Engineer: The site on this thymidylate kinase-like domain-containing protein from Pseudomonadota is largely hydrophobic, with polar groups scattered through it. How does a helical minibinder cover that surface without burying a polar group unpaired?

The target sequence is MTGKLIVITGLDGSGTSSIAEALSARDPGSSVYRTPNSPYDVMRKVIDEQVREESQAAHYLFYLSSVVYASTQIEKLLEKGNVYCVRYLIDTVVSHRAAGLDVDLEYTTSLYSIRKPDLTIMLQLDESVRQDRITVRGKGVLDKLLDDECLRTKFHNEFSRFESDLRVVTNDGNSIEEAVEAALQHMKWDQ

The starting binder is QTLYDRLRGLSREERRQMLEDMFKVFKKAAEKAKEEGADPDLVDQVFDLFIDAVDEFFESSRF

Predicted structure:
């Protein structure tokens, strides 16, 4: 039996990793996969700090290649169960479009083939709630970049362009279980 | 014009030069990552994976 690929996306601080882990914990045989993953993740810091400023195209191609690699690894994991993937092609596309690069959300082109998700869940929450959660845990570098309202607006606008590919789940309640239950409603495939 | 369309529109020599420039940028990043303490074997693995992927994206015989 081949599992399903469920992508979890959203702004930093929206709970993507926590939701993915909670879903997987309830789903025997499933796994969580994060992009970029080893070995790509060892270079992410230098890629973001240096290559991004020097060449947006090179920065995009690094992340695209990491998703192509992730797709091949995910195919193997799907043989064992569902895969809950924290960030995927849509994140690469949205972030680079927000930075002004004209790229598309296309899973198969003449240049590459990436496994299309069976479901993409976008976590949303009020900005005030997101700020409270980040403030409690402490802000990292990406969190500080997203303090820029202009950048957040660009991200939201680019995500909205792919609205038909997304299922929105609100994650601004007091417990993770409400978001998990809402996500599970979208996973009722052919009932 | 998408990035993809722009890359497809390059001449073979222009594409080769752009890829060479990108590989130089990425090679500098790989060296910097090792200097900052990243596992050199994993960095080399990423470098090889990236080069192979980019070469496959833009195989000169297909453009």

Analyst: Each trial compares edits to the binder against the parent, the best design so far. All structures and outcomes here are computed, not measured.

Engineer: Would F50W/F57L, both in helix 3, be expected to raise or lower binding?

Analyst: Lower it, most likely. Binder Trp50 keeps phenylalanine's contacts with target Leu61 and Phe62. Leu57 still reaches target Leu61 and Leu111 but gives up Leu64, Val68 and Tyr112. That reduced coverage may be the cost, though neither edit is isolated.

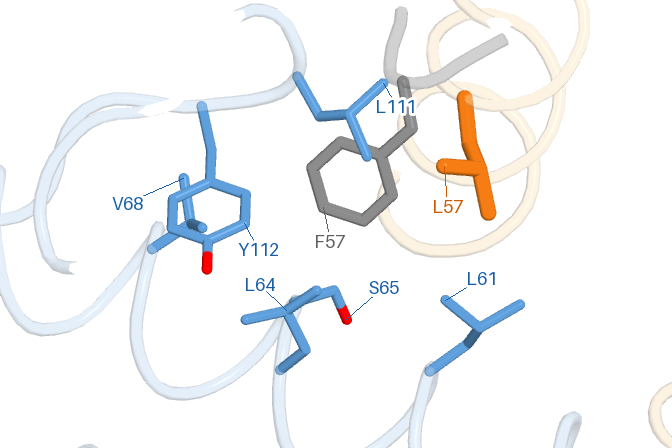
F57L near target Leu61, Leu64, Val68, Leu111 and Tyr112, with the old side chain gray, the new one orange and target residues blue. Here and below, any dashes link polar atoms that lie close in one sampled model; the description keeps to bonds found in a majority of the models.

Engineer: Would dropping L49N from consideration mean missing a better binder?

Analyst: No, predicted binding declines sharply. Binder Leu49, in helix 3, lies against target Pro39, Tyr40 and Tyr69, whereas asparagine only grazes Pro39 and Tyr40. A short polar amide is probably a poor match for those rings.

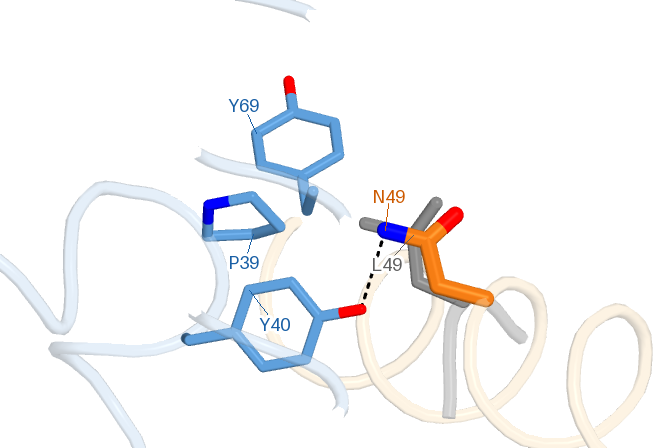
L49N beside target Pro39, Tyr40 and Tyr69.

Engineer: How would predicted binding shift with A29Y/K32Q in helix 2?

Analyst: It would likely weaken greatly. In the parent, binder Ala29 just brushes target Met43, Val46, Ile47 and Val51, and Lys32 rests on target Val46. The variant has no reliable placement, so crowding by tyrosine is only a guess.

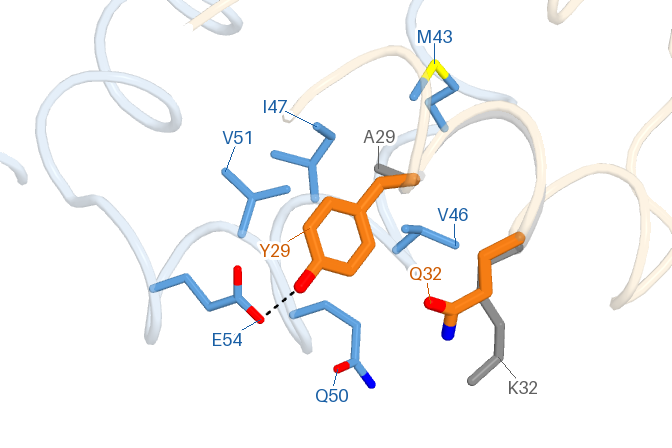
A29Y/K32Q with target Met43, Val46, Ile47 and Val51.

Engineer: Is modelled binding worse or better with K32R/F57G?

Analyst: Much worse, by prediction. Binder Arg32 keeps target Val46 and adds Gln50, but Gly57 gives up the ring's hydrophobic patch, apart from a faint touch on target Leu111. Glycine also tends to destabilize helices, making it the likelier cause.

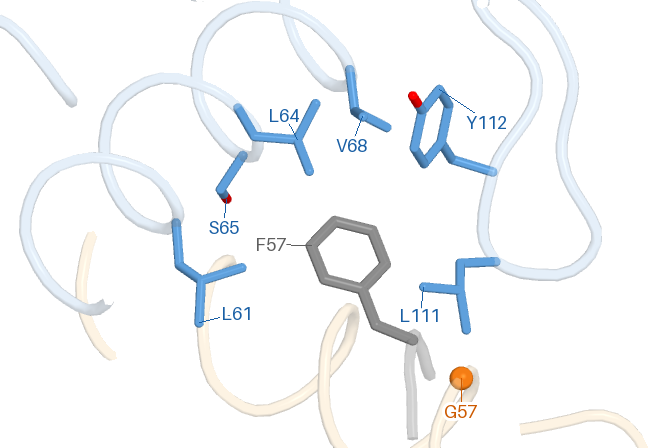
F57G near target Leu61, Leu64, Val68, Leu111 and Tyr112.

Engineer: Is A33E/E36Q, in helix 2, predicted to raise or lower binding?

Analyst: Most likely lower it a great deal. The parent's Ala33 sits against target Val46, and its Glu36 forms a salt bridge with target Lys45. A charge beside valine could be unfavorable, but the variant's position is too uncertain to show new contacts.

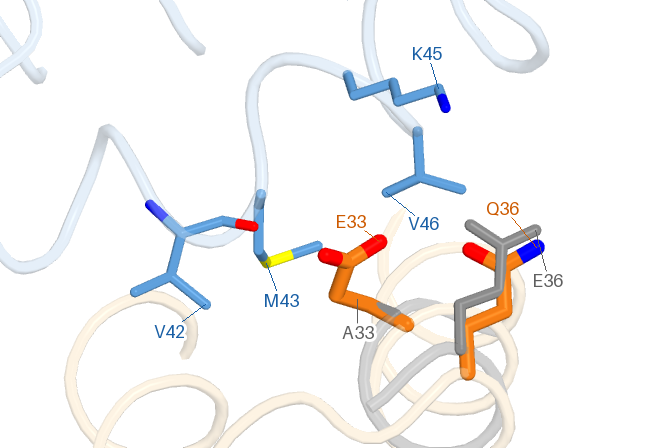
A33E/E36Q with target Val42, Met43, Lys45 and Val46.

Engineer: If I pass over A29M/A33R, do I miss a better binder?

Analyst: No, expected binding falls steeply. Both binder alanines face the target helix carrying Val46, and long side chains may not fit between the helices. Again no trustworthy arrangement emerges to confirm that.

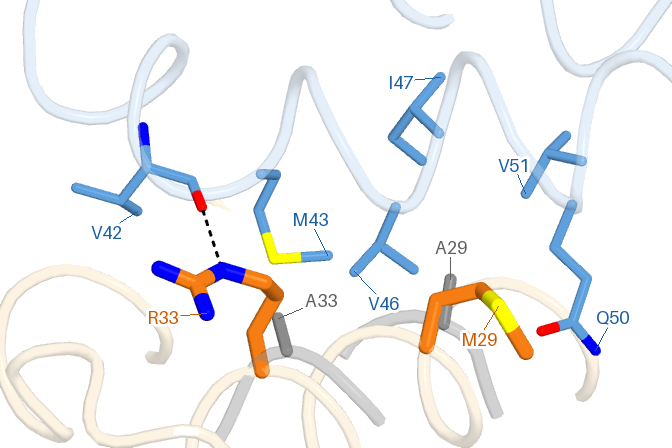
A29M/A33R with target Met43, Val46, Ile47 and Val51.

Engineer: What would A33V/F63L do to computed binding?

Analyst: Probably weaken it severely. Binder Val33 adds target Met43 to its Val46 contact, but the binder's Ala30 loses Met43 and its Glu36 loses the salt bridge, suggesting that valine displaces helix 2. At the binder's tail, Leu63 also fails to hold target Leu111 as phenylalanine did, so either edit could be responsible.

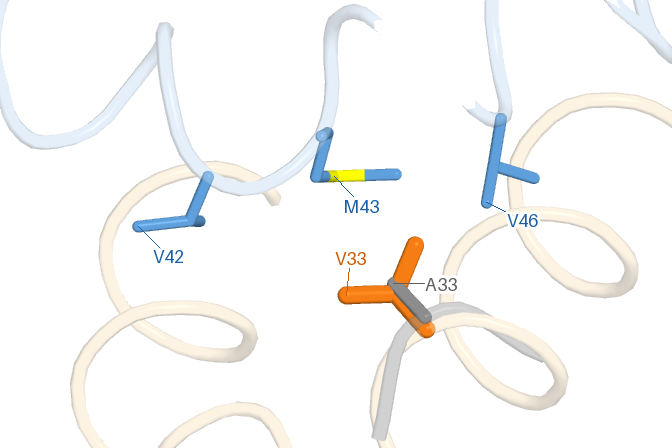
A33V beside target Val42, Met43 and Val46.

Engineer: Is predicted binding worse or better with M22I/K32Q, both in helix 2?

Analyst: Better, as modelled, and this becomes the parent. Binder Ile22 keeps methionine's contacts with target Ala58 and Leu61, Gln32 reaches target Gln50 as well as Val46, and binder Val25 gains target Ser55. The fit may be closer, though neither edit alone can take credit. It also points to A29Y as the trouble in the earlier pairing with K32Q.

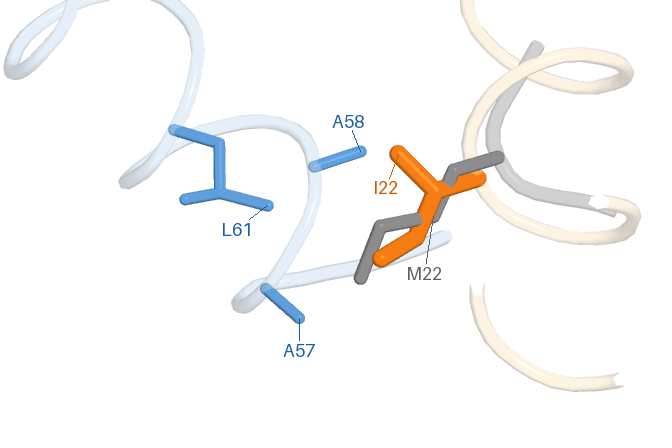
M22I beside target Ala57, Ala58 and Leu61.

Engineer: Would Q45F/L49N be expected to raise or lower binding?

Analyst: Lower it substantially, most likely. Binder Phe45, in helix 3, touches target Pro39 as glutamine did, while Asn49 retains only a slight touch on target Tyr40. L49N was costly alone, and the added ring does not appear to compensate.

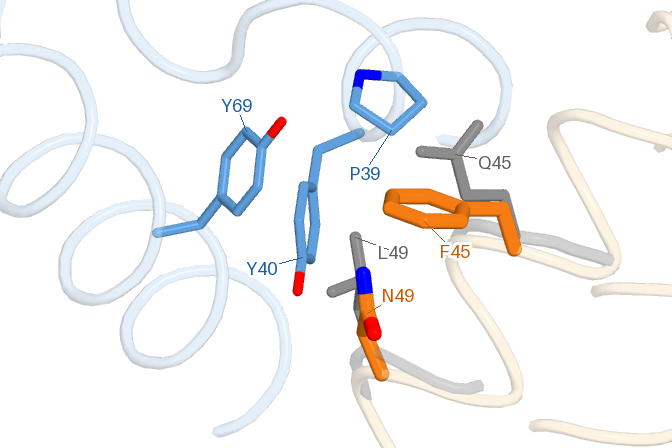
Q45F/L49N with target Pro39, Tyr40 and Tyr69.

Engineer: Would skipping Q32S/L42V cost me a better binder?

Analyst: No, it is predicted to bind about the same, so the parent stays. Binder Ser32 trades contact with target Val46 and Gln50 for a hydrogen bond to Gln50. Binder Val42, in helix 3, meets target Pro39 and Val42 as leucine did. Smaller side chains seem tolerable here together.

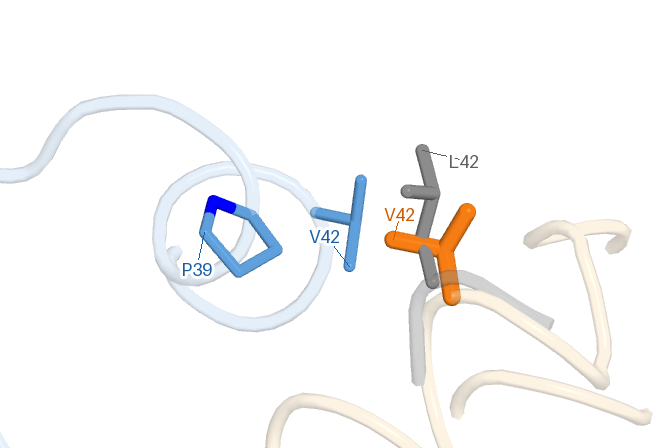
L42V beside target Pro39 and Val42.

Engineer: How would modelled binding shift if helix 3 took on A53D/F58Q?

Analyst: It would likely weaken. Binder Asp53 hydrogen-bonds to target Ser65, which alanine only skimmed, but Gln58 loses phenylalanine's light touch on target Leu61. Binder Phe57 also loses target Val68 and Tyr112. One inference is that the hydrogen bond cannot repay partly burying a charge and shedding hydrophobic contact.

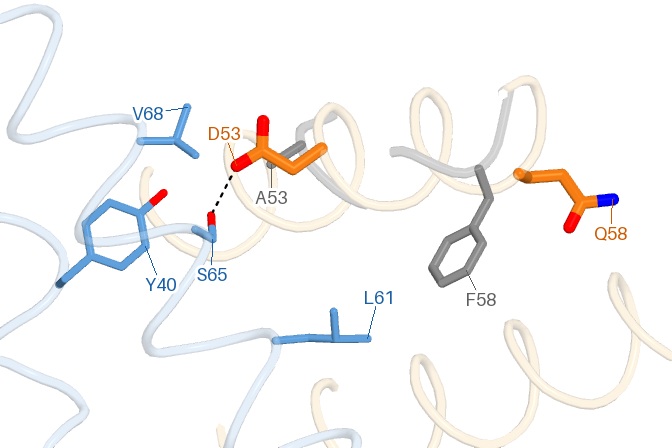
A53D/F58Q with target Leu61, Ser65 and Val68.

Engineer: Does computed binding come out worse or better with A33M/E36D?

Analyst: Far worse, in the prediction. Binder Met33 spreads from target Val46 onto Val42 and Met43, yet binder Ala30 loses Met43, and the shorter Asp36 has no lasting partner in place of target Lys45. Methionine may wedge the helices apart despite touching more.

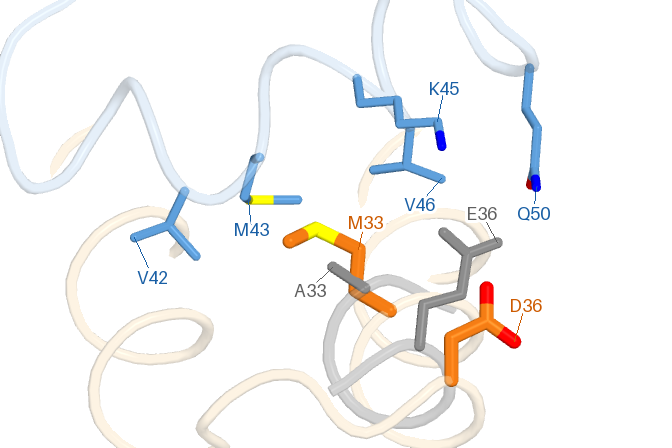
A33M/E36D with target Val42, Met43, Lys45 and Val46.

Engineer: Would A53V alone be expected to raise or lower binding?

Analyst: Neither; it would likely leave predicted binding about level, and the parent stays. Binder Val53 settles against target Ser65 and Val68, but binder Phe57 loses Val68 and Gln32 loses target Gln50. Gains and losses may cancel.

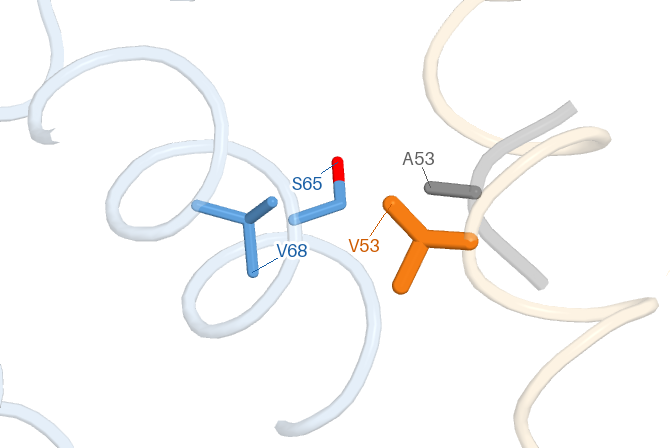
A53V beside target Ser65 and Val68.

Engineer: Would dropping F50Y mean missing a better binder?

Analyst: Yes, it is predicted to bind better and becomes the parent. Binder Tyr50 keeps the ring against target Leu61 and Phe62 and adds a hydrogen bond to the backbone of target Ala58. Nearby, binder Ser60 gains target Leu111, while Ile22 loses target Leu61 and Phe57 loses target Val68. The hydroxyl plausibly helps because it finds a partner while the ring stays in place.

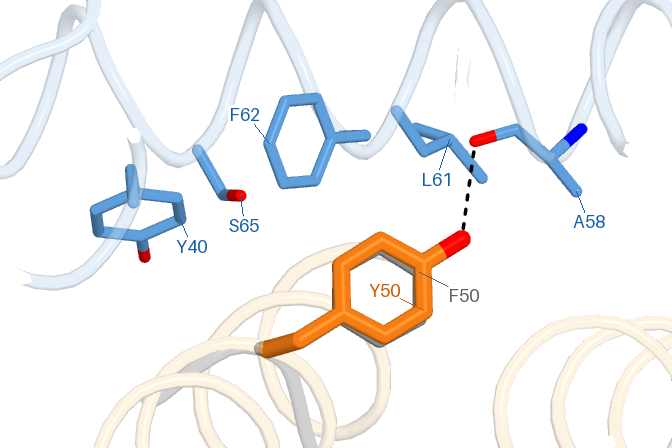
F50Y beside target Ala58, Leu61 and Phe62.

Engineer: How would predicted binding shift with E36D alone?

Analyst: It would probably hardly shift, so the parent stands. Binder Asp36 only brushes target Val46, losing both the salt bridge to target Lys45 and the like-charge approach to target Glu49. Those effects may offset each other. This suggests A33M drove the earlier decline, although the parent differed.

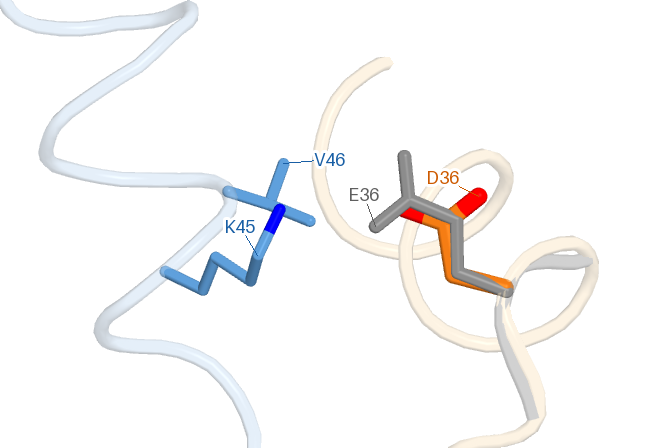
E36D near target Lys45 and Val46.

Engineer: Is modelled binding worse or better with Q45F/A53V?

Analyst: It is expected to be much worse. Binder Phe45 meets target Tyr69 instead of Pro39, and Val53 rests on target Ser65. The binder's Ala30 loses target Met43, and its Ser60 loses target Leu111. A53V was neutral in the previous parent, so Q45F is suspect, but these contacts do not fully explain so large a drop.

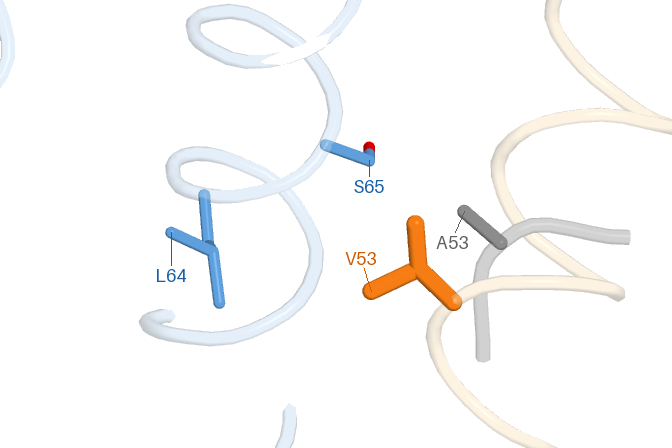
A53V near target Leu64 and Ser65.

Engineer: Would L49P be expected to raise or lower binding?

Analyst: Lower it sharply, most likely. Binder Pro49 keeps none of leucine's contacts with target Pro39, Tyr40 and Tyr69, and helix 2's contacts rearrange. Proline lacks a backbone NH and may distort helix 3. Like asparagine, it leaves those rings poorly covered.

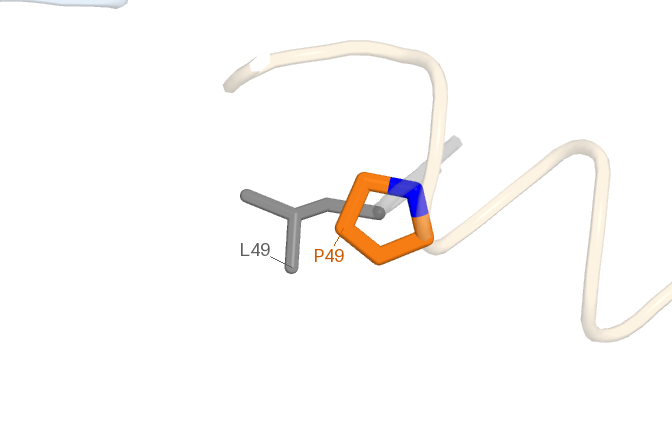
L49P, with the old binder overlaid on the new pose and no target residue near enough to draw.

Engineer: Which design comes out best, and what does this target want?

Analyst: The best carries M22I/K32Q/F50Y, with a confidently modelled interface and better predicted binding than the start.

Its sequence is QTLYDRLRGLSREERRQMLEDIFKVFKKAAEQAKEEGADPDLVDQVFDLYIDAVDEFFESSRF

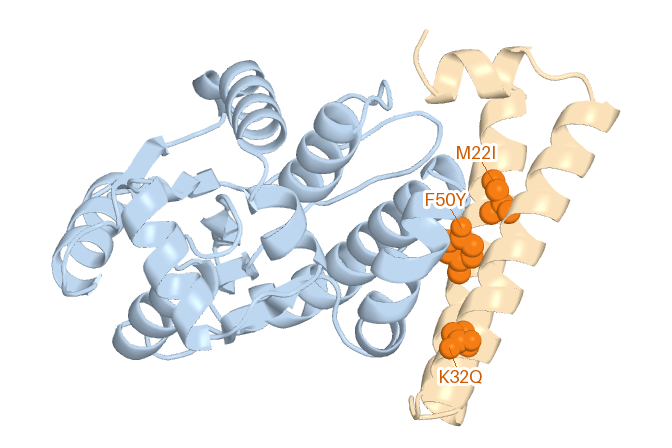
The final complex, with the target pale blue, the binder pale orange and side chains that differ from the start as orange spheres.

Analyst: The predictions favor a hydrophobic face on helix 3: Leu49 against target Pro39, Tyr40 and Tyr69, Phe57 against target Leu61, Leu64 and Leu111, and Tyr50 combining ring contact with a hydrogen bond to the target backbone. On helix 2, they favor Ile22 together with Gln32, and alanine at 29 and 33, though those alanines are only ever changed alongside other edits. Binder Phe26 and Val46 against target Met43, and the backbone hydrogen bond from binder Leu3 to target Asp102, persist but go untested.

Binder positions 32, 36 and 42 appear to tolerate shorter side chains, and 53 accepts valine alone. The predictions argue against asparagine or proline at 49 and, less directly, against shrinking 57, phenylalanine at 45, aspartate at 53 paired with glutamine at 58, and added bulk at 29 or 33.